# A helical minibinder on an actinomycete DUF6668 protein

The binder covers a mixed surface on a DUF6668 family protein from Actinomycetes. Target helices present small alanines and glycines beside a tryptophan, while nearby strands and loops add charged side chains and exposed backbone. The 64-residue minibinder lays its first two helices across this patch. All structures and binding effects described here come from computation, not measurement.

Target sequence: MPQPSYGLPVAAASMAPHGGWLWLGCHGGAGVSSLAHAVPGGLDAERLWPAPGAFRHPVVLVCRSHAAGLTAAQTAARQWASGAVPGADLLGLVVVADAPGALPRPLKDLLQLIRGGFPRTWLAPWVDAWRLGEPPAAHLPRQLQPLRRELAHLTGRQHG

Starting binder: MSLEELERRMRRFMRRVNREYRRLRDERGGRPPIEEIVELKRRIVYLYFEGSEEEQEELLRRYR

Each variant carries one edit and is compared with the parent, the best design up to that point.

## The Arg56 edge and the first helix

Val38→Tyr leaves predicted affinity essentially unchanged, and the parent stays. In the binder's second helix, Val38 rests against target Arg56 and Asp89. Tyrosine keeps these neighbours and also reaches Trp80, so the site appears to accommodate a ring without rewarding it.

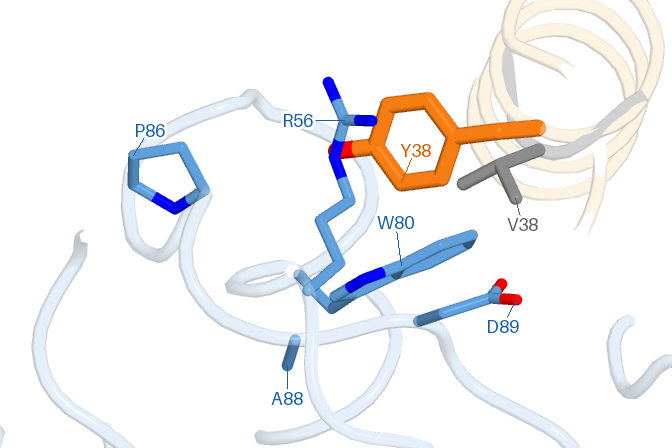
Val38→Tyr near target Arg56, Trp80 and Asp89, with the old side chain gray, the new one orange and target residues blue. Throughout, dashed lines are the polar contacts of just the one model drawn; the text counts only contacts that most of the models share.

Glu35→His is predicted to weaken binding and is dropped. Glu35, at the start of the second helix, forms a salt bridge with target Arg56. Histidine still touches that arginine and hydrogen-bonds to Asp89, but these contacts probably cannot replace the pairing of opposite charges.

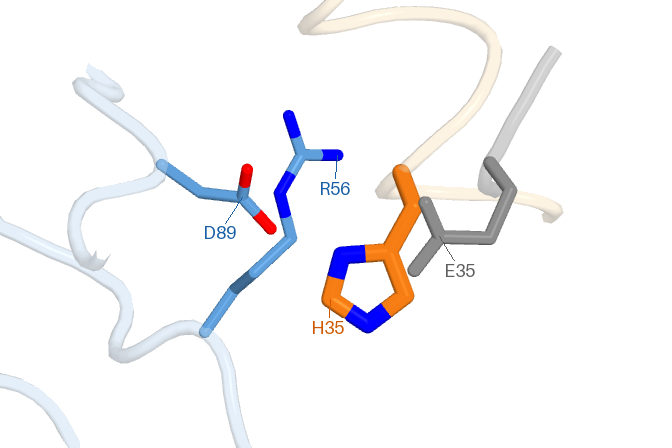
Glu35→His beside target Arg56 and Asp89, with the old binder laid onto the new pose.

Met14→Ala underperforms in silico, so methionine stays. From the first helix, Met14 reaches the ring of target Pro119, whereas alanine makes no lasting contact. A methyl group seems too short to cover this nonpolar spot.

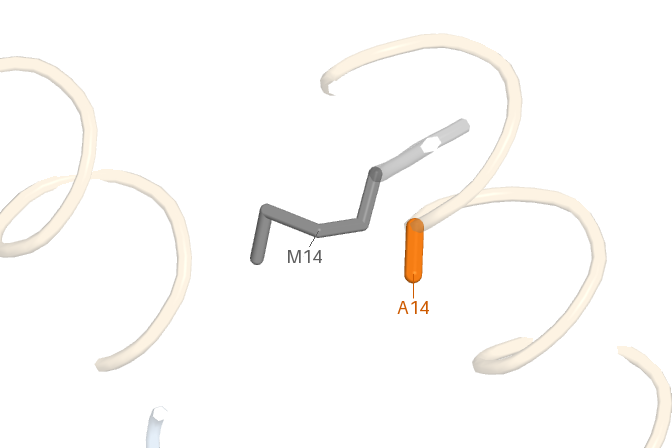
Met14→Ala, with the old binder laid onto the new pose and no target residue near enough to draw.

Ile34→Pro gives a large predicted gain and becomes the parent. Neither residue makes steady contact with the target from this loop just before the second helix. Elsewhere, binder Tyr21 now hydrogen-bonds to target Asp89 and lies against Leu154, while binder Arg25 loses a bond to the His153 backbone. Proline restricts backbone motion and may help seat the helices, though the contacts cannot establish this.

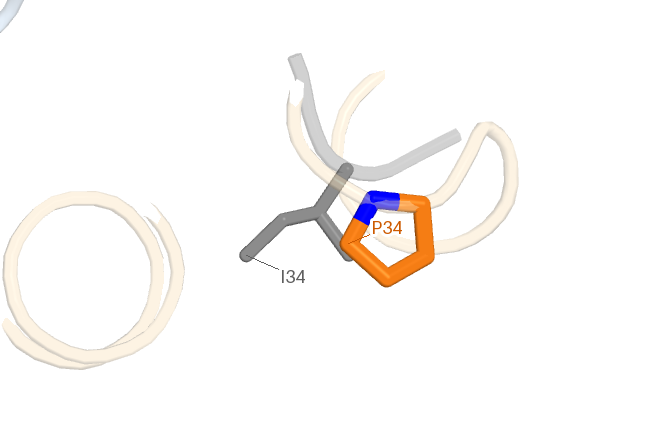
Ile34→Pro, with no target residue near enough to draw.

## The second helix against the target's helices and Asp89

Phe49→Val is expected to reduce affinity sharply and is discarded. Late in the second helix, Phe49 lies among target Gln74, Ala77, Arg78 and Gly117. Alanine and glycine leave room for a broad ring, which valine probably cannot fill. The variant has no reliably modelled pose, so its contacts are unknown.

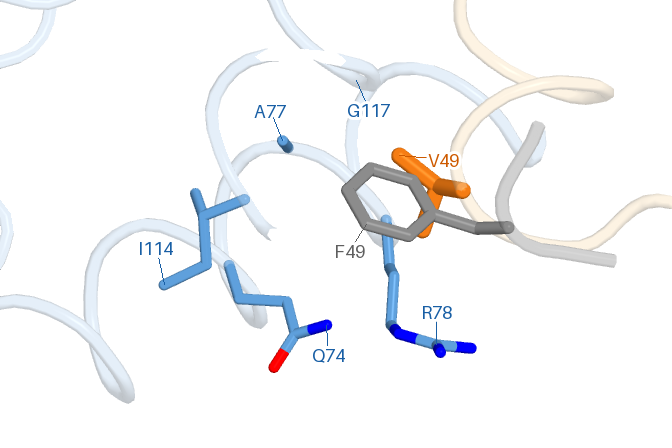
Phe49→Val laid onto the parent's pose, among target Gln74, Ala77, Arg78, Ile114 and Gly117.

With Phe49→Arg, predicted affinity is far lower, and phenylalanine remains. Again the binder cannot be placed with confidence. Arginine offers length, but it lacks the nonpolar ring and would bring positive charge close to target Arg78.

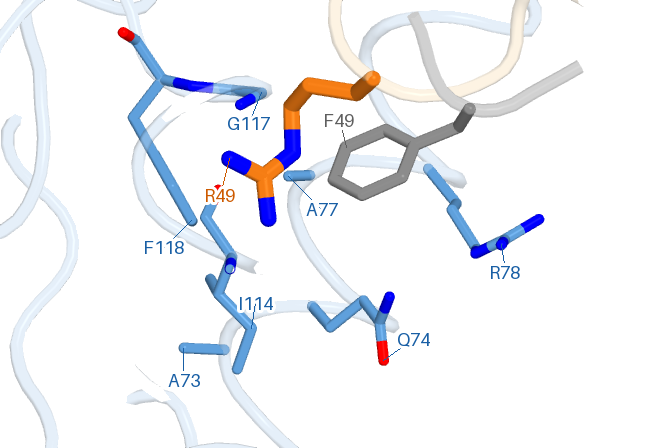
Phe49→Arg laid onto the parent's pose, near target Gln74, Ala77, Arg78, Ile114 and Phe118.

Lys41→Val produces a predicted loss and is not kept. Midway along the second helix, Lys41 makes a salt bridge with target Asp89 and a hydrogen bond to the Leu90 backbone, and it touches Pro119. Valine contacts Trp80 and Pro119 but forms neither polar link, suggesting that the charged tip is worth more than this nonpolar contact.

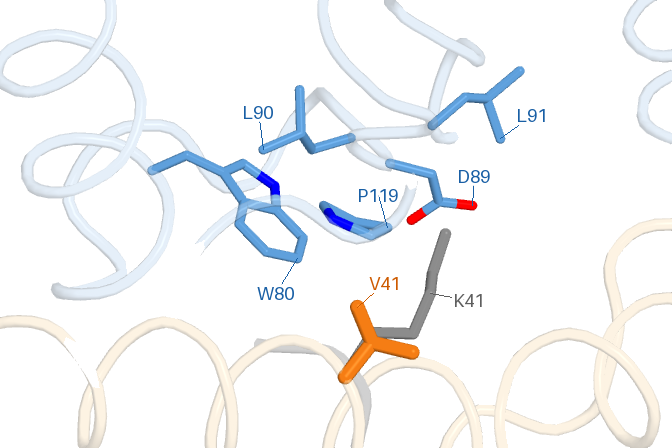
Lys41→Val near target Trp80, Asp89, Leu90 and Pro119.

## The first helix between Pro119 and Leu154

Asn18→Lys is predicted to weaken binding greatly, leaving the parent in place. The binder's Asn18 hydrogen-bonds to the backbone of target Pro119 and sits against Arg120. Lysine holds no steady contact. The short amide probably suits the distance to the backbone, while a long cation would be unwelcome beside Arg120.

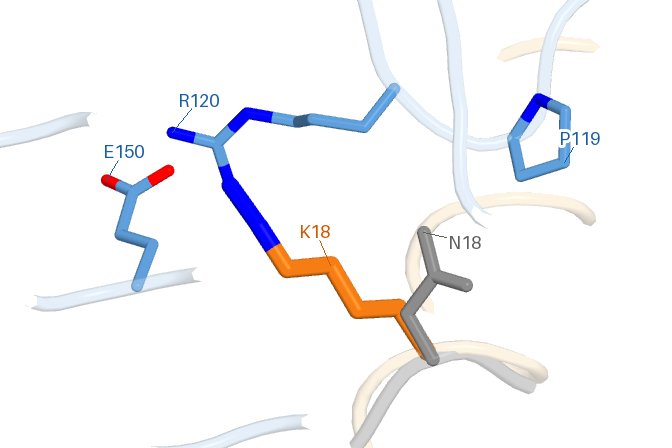
Asn18→Lys near target Pro119, Arg120 and Glu150.

Tyr21→Leu strongly underperforms in silico and is set aside. One helical turn beyond Asn18, Tyr21 hydrogen-bonds to target Asp89 and rests against Leu91 and Leu154. Leucine keeps none of these contacts, so nonpolar character alone appears insufficient without tyrosine's reach and hydroxyl.

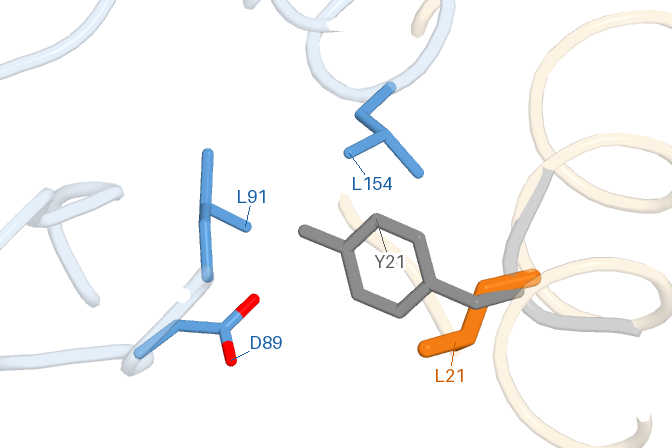
Tyr21→Leu with target Asp89, Leu91 and Leu154.

## The patch around Ala77 and Arg78

A large predicted loss follows Phe49→Thr, which is not adopted. No dependable pose emerges. Threonine is about as small as valine and more polar, so it too would presumably leave the surface over target Ala77 and Gly117 uncovered.

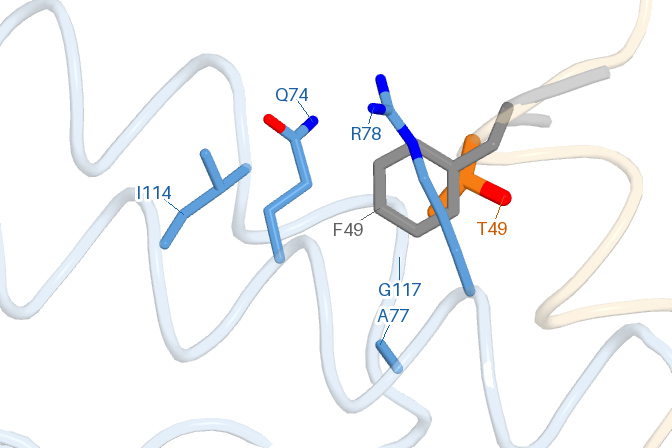
Phe49→Thr with target Gln74, Ala77, Arg78, Ile114 and Gly117.

Glu50→Trp is expected to reduce affinity substantially, and the parent stands. Glu50, at the end of the second helix, forms a salt bridge with target Arg78. Tryptophan trades this for contact with Gln74, Ala77 and Arg78, and the binder shifts. Its Met14 leaves target Pro119, and its Asn18 loses the backbone bond there. The cost may therefore reflect both lost charge and a bulky ring disturbing distant contacts.

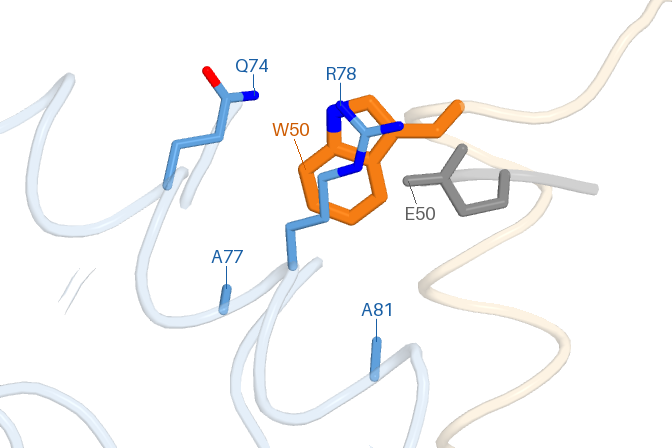
Glu50→Trp beside target Gln74, Ala77, Arg78 and Ala81.

Predicted affinity falls steeply with Phe49→Asp, and the edit is dropped. The pose is again uncertain. Although aspartate could in principle pair with target Arg78, it would put a small charged group over a largely nonpolar surface. Losing the ring is the likely problem shared by these replacements.

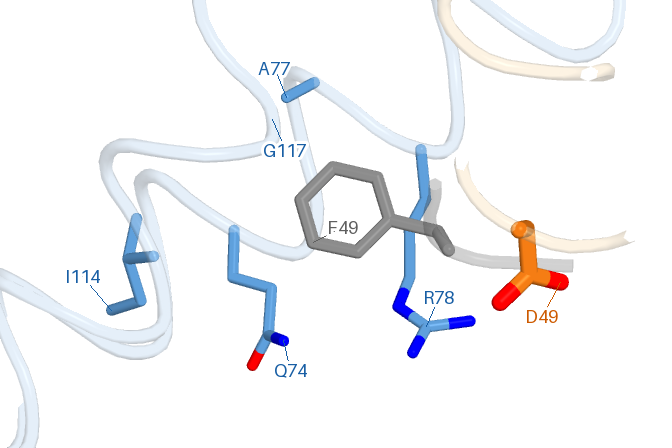
Phe49→Asp laid onto the parent's pose, among target Gln74, Ala77, Arg78, Ile114 and Gly117.

Glu50→Asp performs about as well as the parent in silico, and glutamate is retained. The shorter acid preserves the salt bridge with target Arg78, although binder Phe49 loses touch with Ala77. Charge seems to matter more here than exact length.

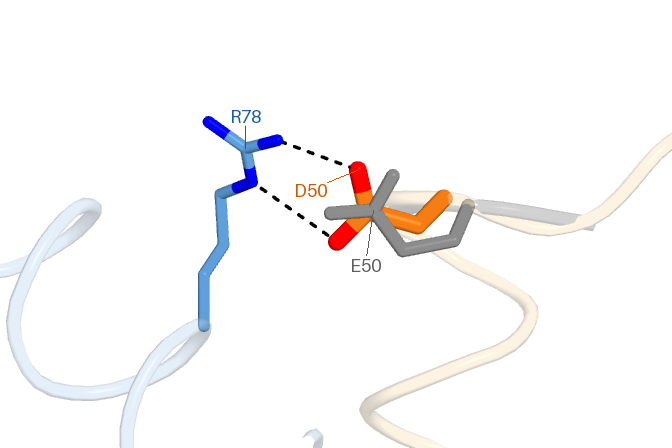
Glu50→Asp with target Arg78.

## The first helix and the target's Asp89–Leu154 surface

For Tyr21→Val, predicted affinity is lower, so tyrosine stays. Valine makes no lasting contact with target Asp89, Leu91 or Leu154, probably because it is too short. The contacts do not explain why it costs less than leucine.

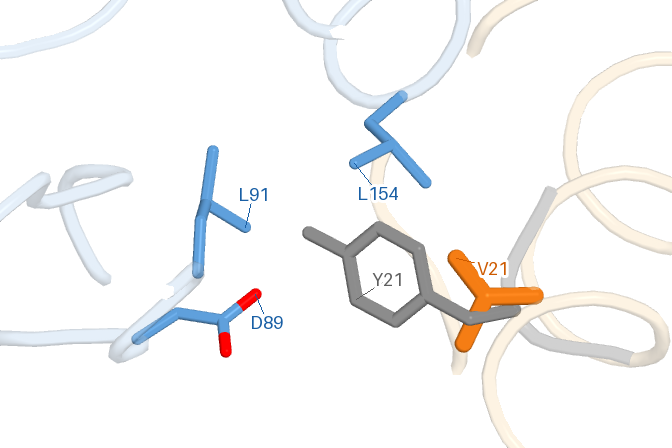
Tyr21→Val near target Asp89, Leu91 and Leu154.

Tyr21→Met brings a large predicted loss and is discarded. Methionine is longer than valine, yet it too fails to settle against the target. Its flexible chain offers neither a flat face for the target's leucines nor a hydroxyl for Asp89.

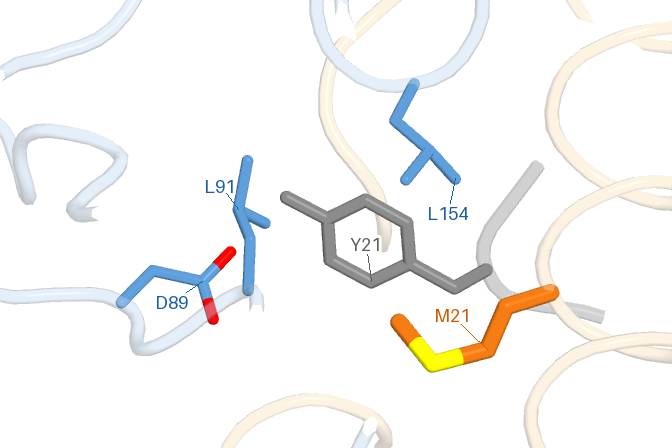
Tyr21→Met beside target Asp89, Leu91 and Leu154.

Tyr21→Lys is predicted to weaken binding markedly and is not carried forward. Lysine might pair with target Asp89, but no stable contact forms. Tyrosine's advantage appears to lie in combining a rigid nonpolar ring with a well-placed hydrogen-bond donor.

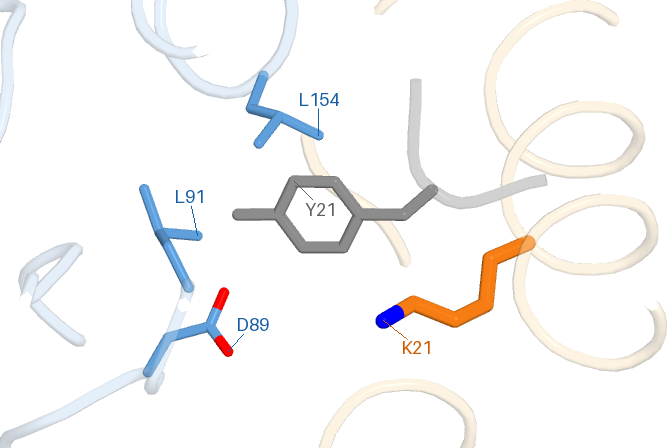
Tyr21→Lys with target Asp89, Leu91 and Leu154.

Arg12→Glu is expected to enhance affinity and becomes the parent. Neither side chain steadily touches the target from this first-helix position. Elsewhere, binder Met14 gains contact with target Phe118, Asn18 draws against Pro119, and Arg25 forms a salt bridge with Asp89 while losing a bond to the Thr155 backbone. Binder Arg11 also no longer lies close to the like-charged target Arg115. Reducing the positive charge of this arginine-rich helix may help, but any such effect is indirect.

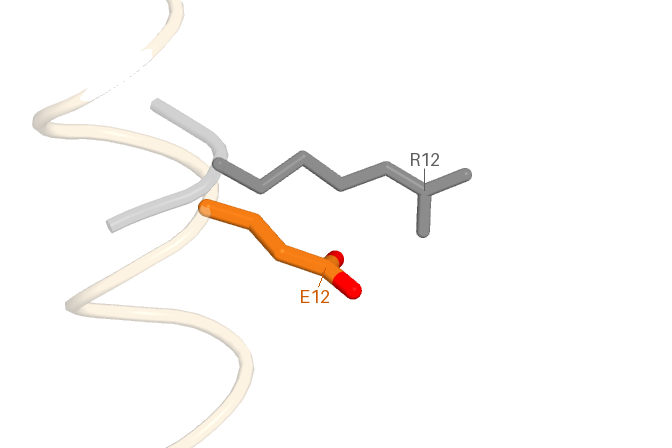
Arg12→Glu, with no target residue near enough to draw.

## The whole interface

The best design combines Ile34→Pro and Arg12→Glu. It has a confidently modelled interface and far higher predicted affinity than the starting binder.

Final binder: MSLEELERRMREFMRRVNREYRRLRDERGGRPPPEEIVELKRRIVYLYFEGSEEEQEELLRRYR

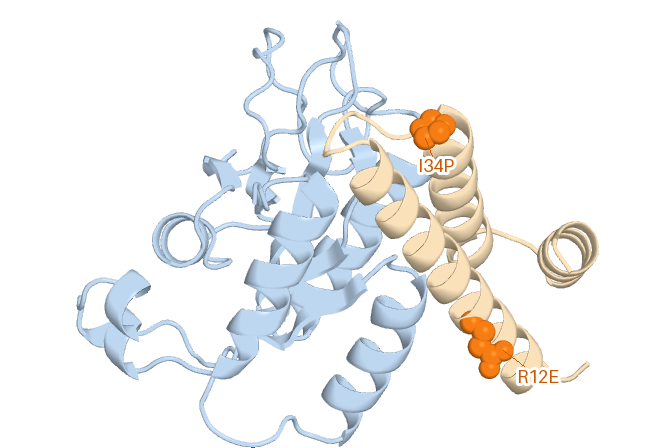
The final complex, with the target pale blue, the binder pale orange and side chains that differ from the start as orange spheres.

The predictions favor aromatic residues at two binder positions: Phe49 over target Ala77 and Gly117, and Tyr21 linking Asp89 to Leu91 and Leu154. Around target Pro119, they favor the nonpolar reach of Met14 and the short amide of Asn18. They also favor complementary charges, with Glu35 facing target Arg56, Lys41 facing Asp89, and either acid at position 50 facing Arg78. Position 38 accepts valine or tyrosine.

Away from direct contact, the predictions prefer proline at binder position 34 and glutamate at position 12, apparently because they help other residues engage. They argue against removing either aromatic ring, shortening Met14, placing lysine at position 18, or trading a salt bridge for bulk or nonpolar contact.